The target was a FLYWCH-type domain-containing protein from Tubulinosematidae, possibly a single domain of it. Its binding site combined strands and loops bearing both charged and hydrophobic side chains, and the binder was a 120-residue nanobody.

Target sequence: MKEELLKLYSLKNRELMVYDEYIYGFDKNNKHNRSWRCKIKGCKGRLYTDYEDKDVIKTVSHDHDPIPLEVAHIMIINKLRGLI

Starting nanobody: QVQLQESGGGLVQAGGSLRLSCAASGSTSGLDRMGWYRQAPGKQRELVAAIYDDGRTKYANSVKGRFTISRDNAANTVYLQMNSLKPEDTAVYYCNVFQGISENDFRQYWGQGTQVTVSS

Here is the predicted structure of the unmutated complex.
């Protein structure tokens, strides 16, 4: 799980991606891949995936530690909503 | 555009070692993730190992402790040292490279593959 991509959804049904105990919101589709931005305000952390969201192409460092408690929280919410 | 050339495959007895190499040529600025996939007959292609431009690595569980990925950025070459080989490692091994063409956009390339056969 720690080094695996896990797609989740916000309460407003926006795509979220969990990777390496960080949480990313979907940013945009690029010409050849998808990009994601860290959900923590002000953080410059980024994640780039293929179009199928199965492979990590690259990450850009965060300015904070991993957030495993927040990850566990959103995972529980997604499970209760029947989304995972 | 990037061309990939694999080498180092072959036939080896179980318990033996092989070292795969993949050299990238052409327009090679911005190489980010480099890695190896394998595909055995009748099976899906699977990631074996990846190495990122900052040196981080990722391995399939089935090869951890036996395989080591490394890269030589000056030579645009990625290596896979395969030790303690098992018949289950028999497959075609494919080099795979992602190239950043902009800050947010990455093009993917594949090699033609090299056969690894591990006999008992």
């Amino acid at each position: 799980m720690k080094e695996e991509l896990l797609k989740l959804y916000s309460l407003k049904n926006r795509e979220l991606m969990v990777y390496d105990e960080y949480i990313y919101g979907f940013d945009k589709n690029n010409k050849h891949n998808r990009s994601w931005r860290c959900k923590i305000k002000g953080c410059k952390g980024r994640l780039y995936t293929d179009y199928e969201d199965k492979d990590v192409i690259k990450t850009v460092s965060h300015d904070h530690d991993p957030i495993p408690l927040e990850v566990a929280h959103i995972m529980i919410i997604n499970k209760l909503r029947g989304l995972i | 555009q990037v061309q990939l050339q694999e080498s180092g495959g072959g036939l080896v007895q179980a318990g033996g070692s092989l070292r795969l190499s993949c050299a990238a040529s052409g327009s090679t600025s911005g190489l980010d993730r480099m890695g190896w996939y394998r595909q055995a007959p009748g099976k899906q292609r699977e990631l074996v190992a990846a190495i990122y431009d900052d040196g981080r690595t990722k391995y399939a569980n089935s090869v951890k402790g036996r395989f080591t990925i490394s890269r030589d950025n000056a030579a645009n070459t990625v290596y896979l040292q395969m030790n303690s080989l098992k018949p289950e490692d028999t497959a075609v091994y494919y080099c795979n490279v992602f190239q950043g063409i902009s800050e947010n956009d990455f093009r993917q390339y594949w090699g033609q593959g090299t056969q690894v056969t591990v006999s008992s």

Residues were numbered sequentially along each chain, not by an antibody scheme. All structures and binding effects described here came from prediction, not measurement. Each variant was built on, and compared with, the best design so far, called the parent.

The first variant combined Y52W in CDR2 with R107Y in CDR3. Tyr52 had hydrogen-bonded to the backbone of target Val56 and lain against Val56, Ile57 and Lys58, while Arg107 had rested on target His32. Under these substitutions, predicted binding was far worse. No reliable complex emerged, and neither enlarged ring system nor lost charge could be singled out as the cause.

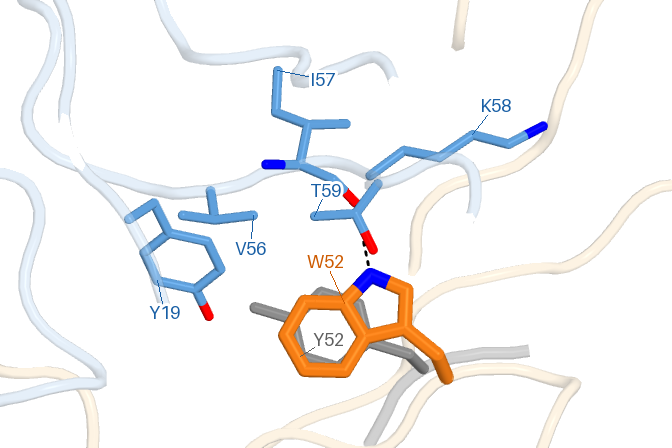
Y52W near target Val56, Ile57 and Lys58, with the old side chain gray, the new one orange and target residues blue. Throughout, dashed lines are the polar contacts of just the one model drawn; only those that persist from model to model count as bonds in the text.

R33W replaced a CDR1 arginine that formed a salt bridge with target Asp55 and a hydrogen bond to the Val56 backbone. Engineered into the parent, it sharply loosened predicted binding. The model could not place this variant with confidence. A rigid, uncharged indole was probably a poor stand-in for a flexible, basic hydrogen-bond donor.

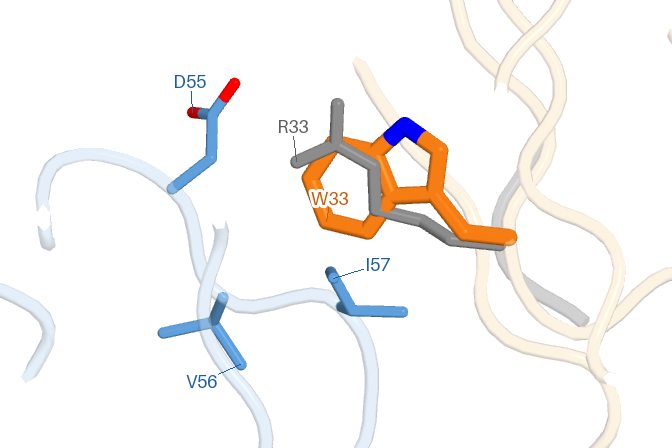
R33W, overlaid on the parent's pose, near target Asp55, Val56 and Ile57.

R56H and D105E came together. Arg56 in CDR2 had hydrogen-bonded to target Thr59. Asp105 in CDR3 had nestled against the target's Asn30–His32 loop, hydrogen-bonding to both the backbone and side chain of His32. The prediction showed a steep drop in affinity, with no dependable pose. Glutamate's extra carbon may have misplaced the carboxylate, but the histidine could equally have been responsible.

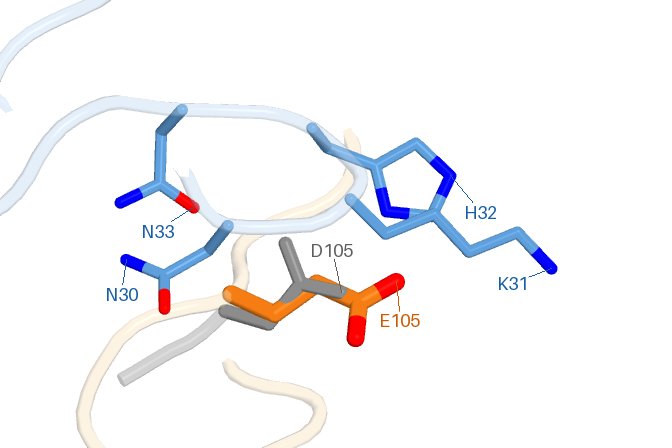
D105E, overlaid on the parent's pose, beside target Asn30, Lys31, His32 and Asn33.

D53L removed a CDR2 aspartate that paired with target Lys58. When evaluated, it hurt predicted binding badly and left the binding mode unresolved. Leucine resembles aspartate in shape but lacks its polarity, which may have suited this spot beside a lysine poorly.

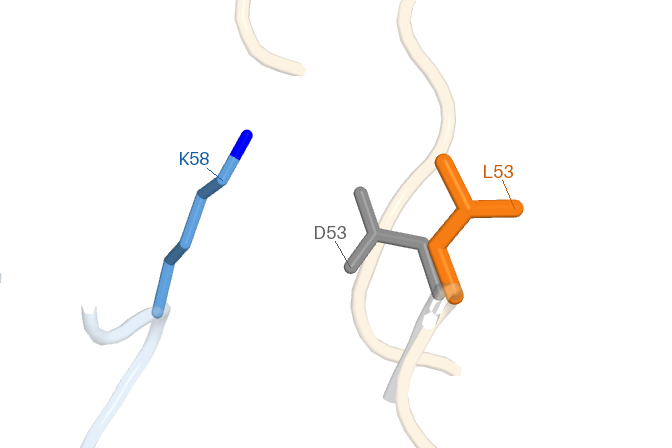
D53L, overlaid on the parent's pose, near target Lys58.

D32G and F98V shortened two side chains. Asp32 in CDR1 had made another salt bridge with target Lys58, and Phe98 in CDR3 had leaned on target Ile57. The computed outcome was a large loss, without a trustworthy complex. Both a charge pair and hydrophobic surface had been removed, so their shares could not be separated.

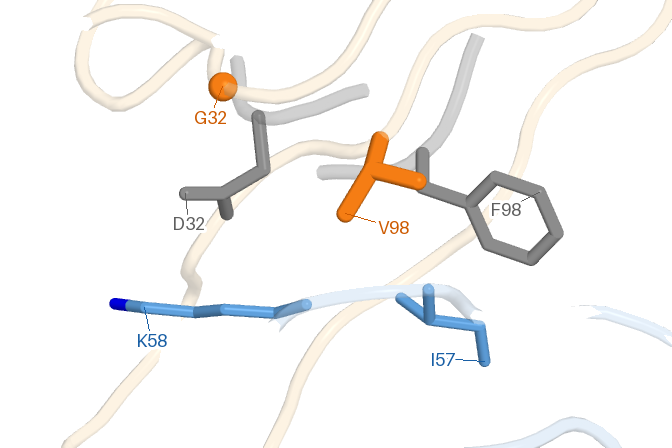
F98V and D32G with target Ile57 and Lys58.

R56L changed the arginine that hydrogen-bonded to target Thr59, this time alone. Carrying it, the nanobody was predicted to bind far worse than the parent. Its placement was uncertain, so contacts offered no explanation, although the position may have needed a long, polar or basic side chain.

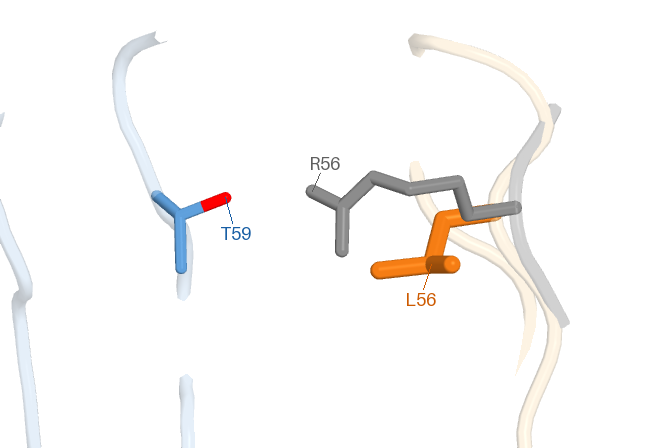
R56L, overlaid on the parent's pose, near target Thr59.

F106M altered a CDR3 residue whose ring touched target Tyr48, Ile57 and Lys58 and whose backbone hydrogen-bonded to target Asn33. Under F106M, modelled binding was much weaker, and no convincing pose was found. Methionine is also hydrophobic, but a flexible chain probably could not fill this space as a flat ring did.

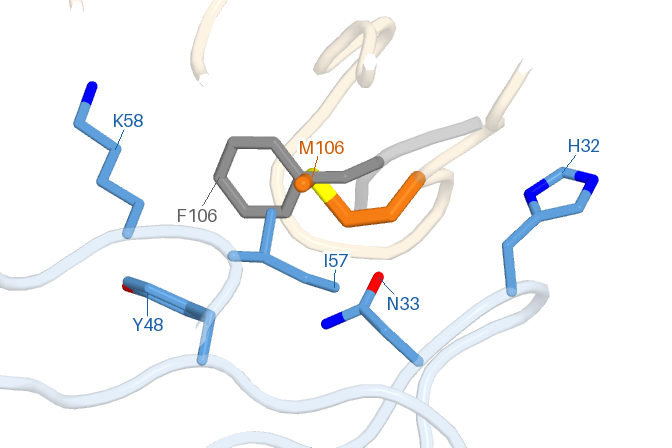
F106M, overlaid on the parent's pose, among target Asn33, Tyr48, Ile57 and Lys58.

Y52R was paired with N104E. Tyr52 had covered target Val56 through Lys58. Asn104 in CDR3 had touched and hydrogen-bonded to target Tyr48, while its backbone bonded to target Asn30 and Asn33. Introduced into the parent, the pair greatly loosened predicted binding and gave no reliable structure. Putting a positive charge in place of the ring near target Lys58 was one possible cause, but neither substitution was isolated.

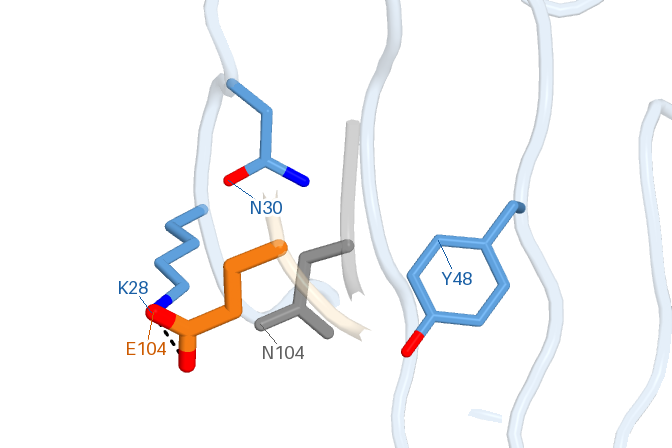
N104E near target Lys28, Asn30 and Tyr48.

R56K and N104D made conservative changes to the residues that hydrogen-bonded to target Thr59 and Tyr48, respectively. Predicted affinity rose, and this variant became the parent. Lys56 had no stable contact with the target. Asp104 kept the asparagine's interactions and added packing and a salt bridge with target Lys28, while binder Arg107 now lay near the like-charged target Lys31. The new charge pair was a plausible source of the gain, though the two substitutions were not tested apart.

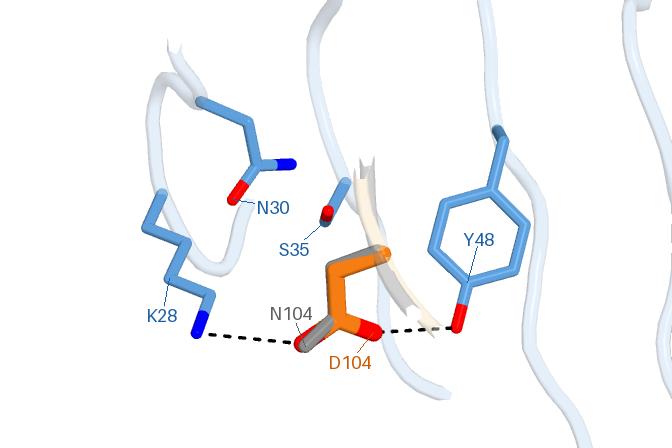
N104D with target Lys28, Asn30, Ser35 and Tyr48.

R33K kept the positive charge of the arginine that engaged target Asp55 and the Val56 backbone. On evaluation, it hurt predicted binding. Lys33 retained the backbone hydrogen bond but not the salt bridge. Elsewhere, binder Phe106 gained packing on target Asn33, and Arg107 no longer sat close to target Lys31. Charge alone seemed insufficient, perhaps because arginine's broad guanidinium group offers more reach and more hydrogen-bonding directions.

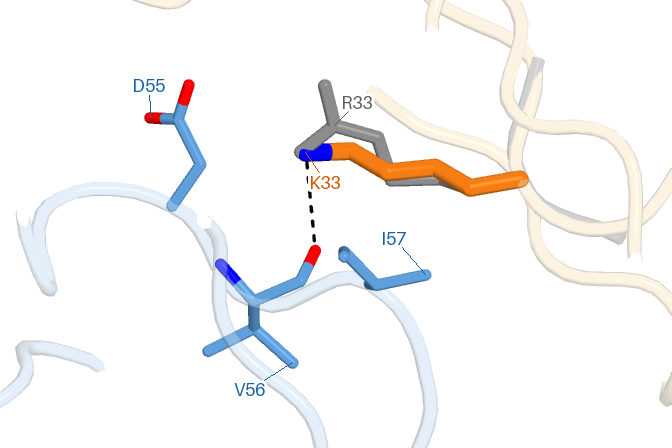
R33K beside target Asp55, Val56 and Ile57.

F106Y and R107G changed neighbors in CDR3. Phe106 had sat among target Tyr48, Ile57 and Lys58, and Arg107 had touched target His32 while lying near Lys31. The modelled outcome for target engagement was a loss. Tyr106 reproduced the phenylalanine's contacts, whereas Gly107 made no lasting ones. Lost packing or a floppier loop may have outweighed relief from charge repulsion, although the added hydroxyl could also have contributed.

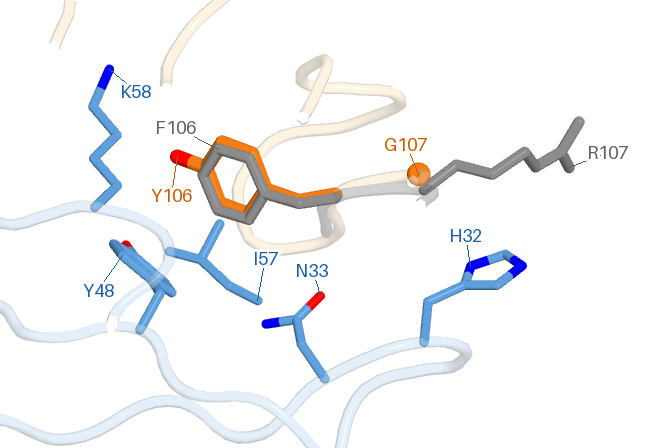
F106Y and R107G with target His32, Asn33, Tyr48, Ile57 and Lys58.

F98L exchanged the ring resting on target Ile57 for a branched aliphatic chain. Carrying it, the binder was expected to bind far worse than the parent, and it could not be docked with confidence. Together with the earlier valine variant, this suggested that the position needed an aromatic ring's size or shape as well as hydrophobicity.

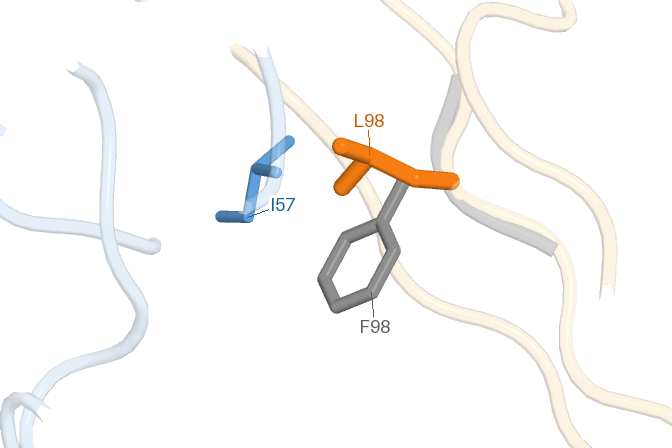
F98L, overlaid on the parent's pose, near target Ile57.

D104Y replaced the aspartate that interacted with target Lys28 and Tyr48 and, through its backbone, Asn30 and Asn33. Under D104Y, predicted binding was far worse, with no settled pose. A bulky, rigid ring may have been hard to accommodate while keeping those backbone hydrogen bonds.

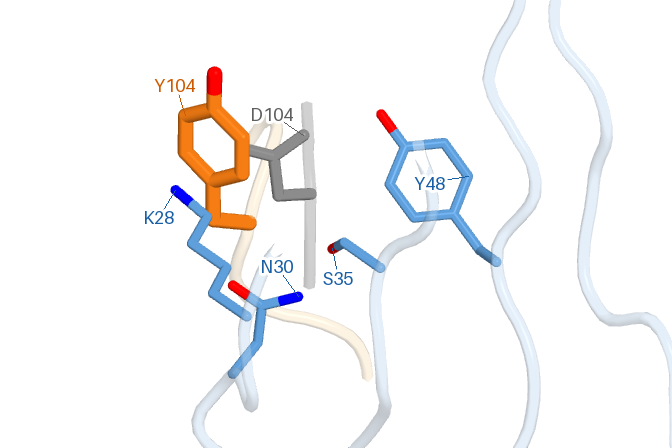
D104Y, overlaid on the parent's pose, near target Lys28, Asn30 and Tyr48.

D104R reversed the charge of the same aspartate, the partner of target Lys28. Engineered into the parent, it roughly preserved predicted binding, and the parent was retained. Arg104 kept the backbone bonds and Tyr48 packing and formed a salt bridge with target Asp27, though it lost the Tyr48 hydrogen bond and approached the target's positive Lys28 and Arg37. Binder Arg33 also gained packing on target Asp55, and the Arg107 repulsion disappeared. A flexible side chain had apparently found another partner, so a negative charge was not essential here.

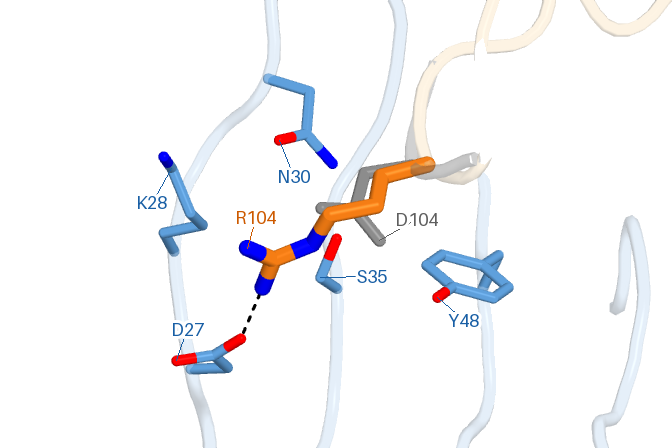
D104R with target Asp27, Lys28, Asn30 and Tyr48.

F98Y added a hydroxyl to the ring that contacted target Ile57. Computed affinity went up, making this variant the parent. Tyr98 stayed against Ile57 and hydrogen-bonded to target Asp55, so the gain plausibly came from keeping the ring while adding a donor beside an acid. Binder Arg107 no longer lay close to target Lys31. Binder Asp53 also lost its salt bridge with target Lys58, suggesting that this bond alone did not explain the D53L result.

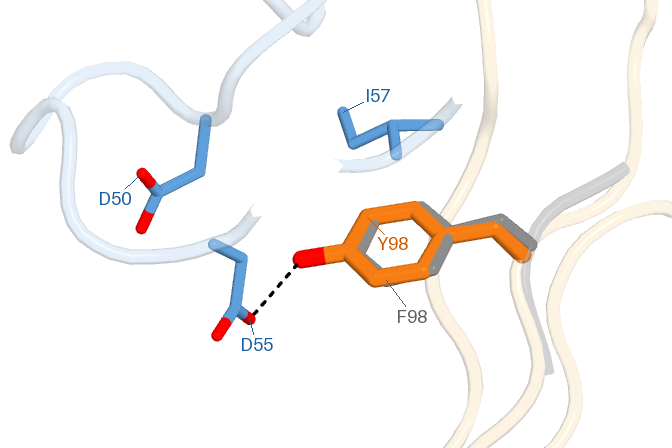
F98Y with target Asp50, Asp55 and Ile57.

Q108P changed a CDR3 glutamine that only grazed target Asp55. When evaluated, it helped predicted binding and was carried forward. Pro108 lay against target His32, and framework Tyr37, already hydrogen-bonded to target Asp55, now packed against it too. Proline may have both added contact and stiffened the loop. The gain came even though Asp55 lost its salt bridge with binder Arg33 and its hydrogen bond with Tyr98, so neither bond appeared indispensable.

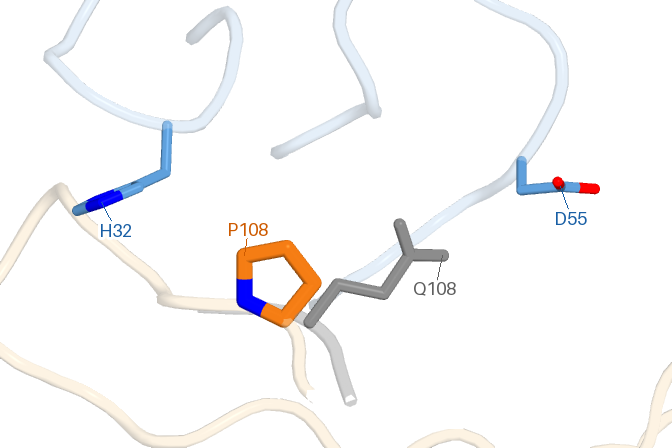
Q108P with target His32 and Asp55.

Y52D was combined with P108R. In this parent, Tyr52 had touched target Val56 and Ile57 and bonded to the Val56 backbone, while Pro108 had touched target His32. The predicted outcome was a large loss. Asp52 made no persistent contact, and Arg108 formed a salt bridge with target Asp50. That new pair probably could not compensate for losing both packing interactions.

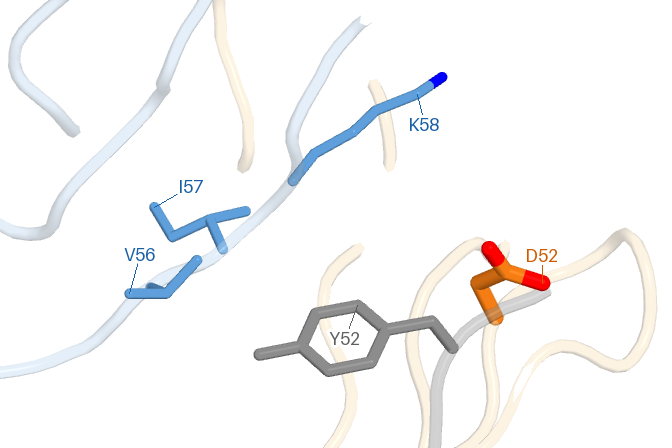
Y52D near target Val56, Ile57 and Lys58.

Y52F removed only the hydroxyl from the tyrosine lying on target Val56 and Ile57. Carrying it, the nanobody was predicted to bind much like the parent, which stayed unchanged. Phe52 kept the packing without the backbone hydrogen bond, implying that the ring supplied most of this residue's value.

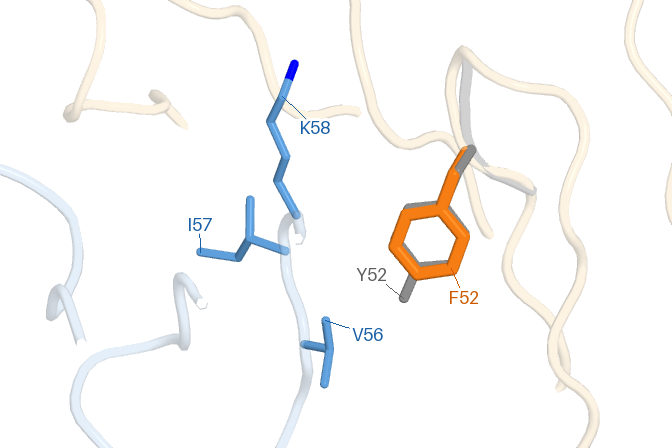
Y52F against target Val56, Ile57 and Lys58.

D105Y replaced the aspartate that fitted against target Asn30, Lys31 and His32 and hydrogen-bonded to His32. Under D105Y, modelled binding was far worse. Tyr105 still touched all three residues but lost the His32 hydrogen bonds. Binder Arg107 also left His32, while the backbone of binder Glu103 gained a bond to target Tyr48. The loop seemed to need a compact acceptor more than extra surface.

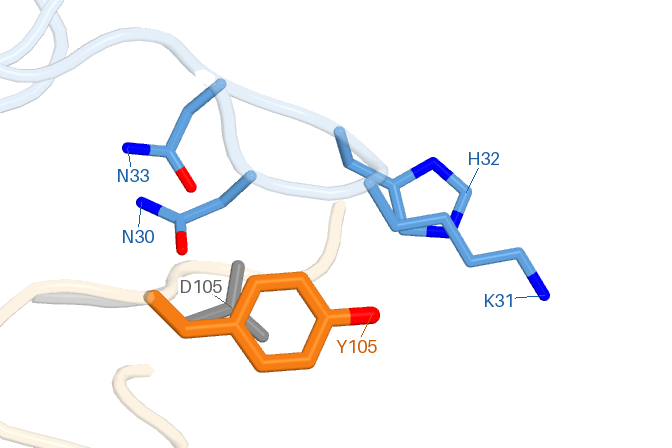
D105Y beside target Asn30, Lys31, His32 and Asn33.

The best design overall carried R56K, F98Y, N104D and Q108P. It was predicted to bind far better than the starting nanobody, with a confidently modelled interface.

Final nanobody: QVQLQESGGGLVQAGGSLRLSCAASGSTSGLDRMGWYRQAPGKQRELVAAIYDDGKTKYANSVKGRFTISRDNAANTVYLQMNSLKPEDTAVYYCNVYQGISEDDFRPYWGQGTQVTVSS

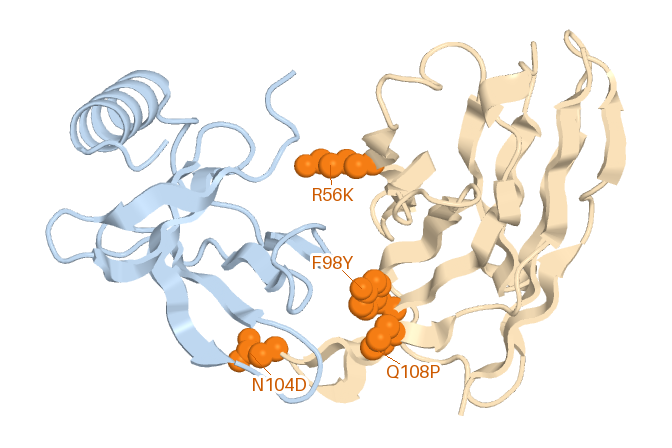
The whole final complex, with the target pale blue, the binder pale orange and side chains that differ from the start as orange spheres.

The predictions favored aromatic rings against the target strand around Ile57: Tyr or Phe at binder position 52, Tyr at 98 and Phe at 106. Against the target's Asn30–Asn33 loop, they favored an intact CDR3, with backbone hydrogen bonds from positions 104 and 106, a compact Asp105 bonding to target His32, and Arg107 and Pro108 resting on that histidine. Position 104 accepted Asp paired with target Lys28 or, about equally, Arg paired with target Asp27.

Around this core, the predictions favored Arg33 bonding to the target's Val56 backbone, a polar Asp53 and a basic residue at 56. The best design also kept binder Asp32 paired with target Lys58, Tyr37 on target Asp55, and the binder's own Lys58 bonded to the backbone of target Glu3, though none was tested alone. The changes to avoid, according to the models, were aliphatic replacements at 98 or 106, tyrosine at 104 or 105, leucine at 53 or 56, and tryptophan or lysine at 33.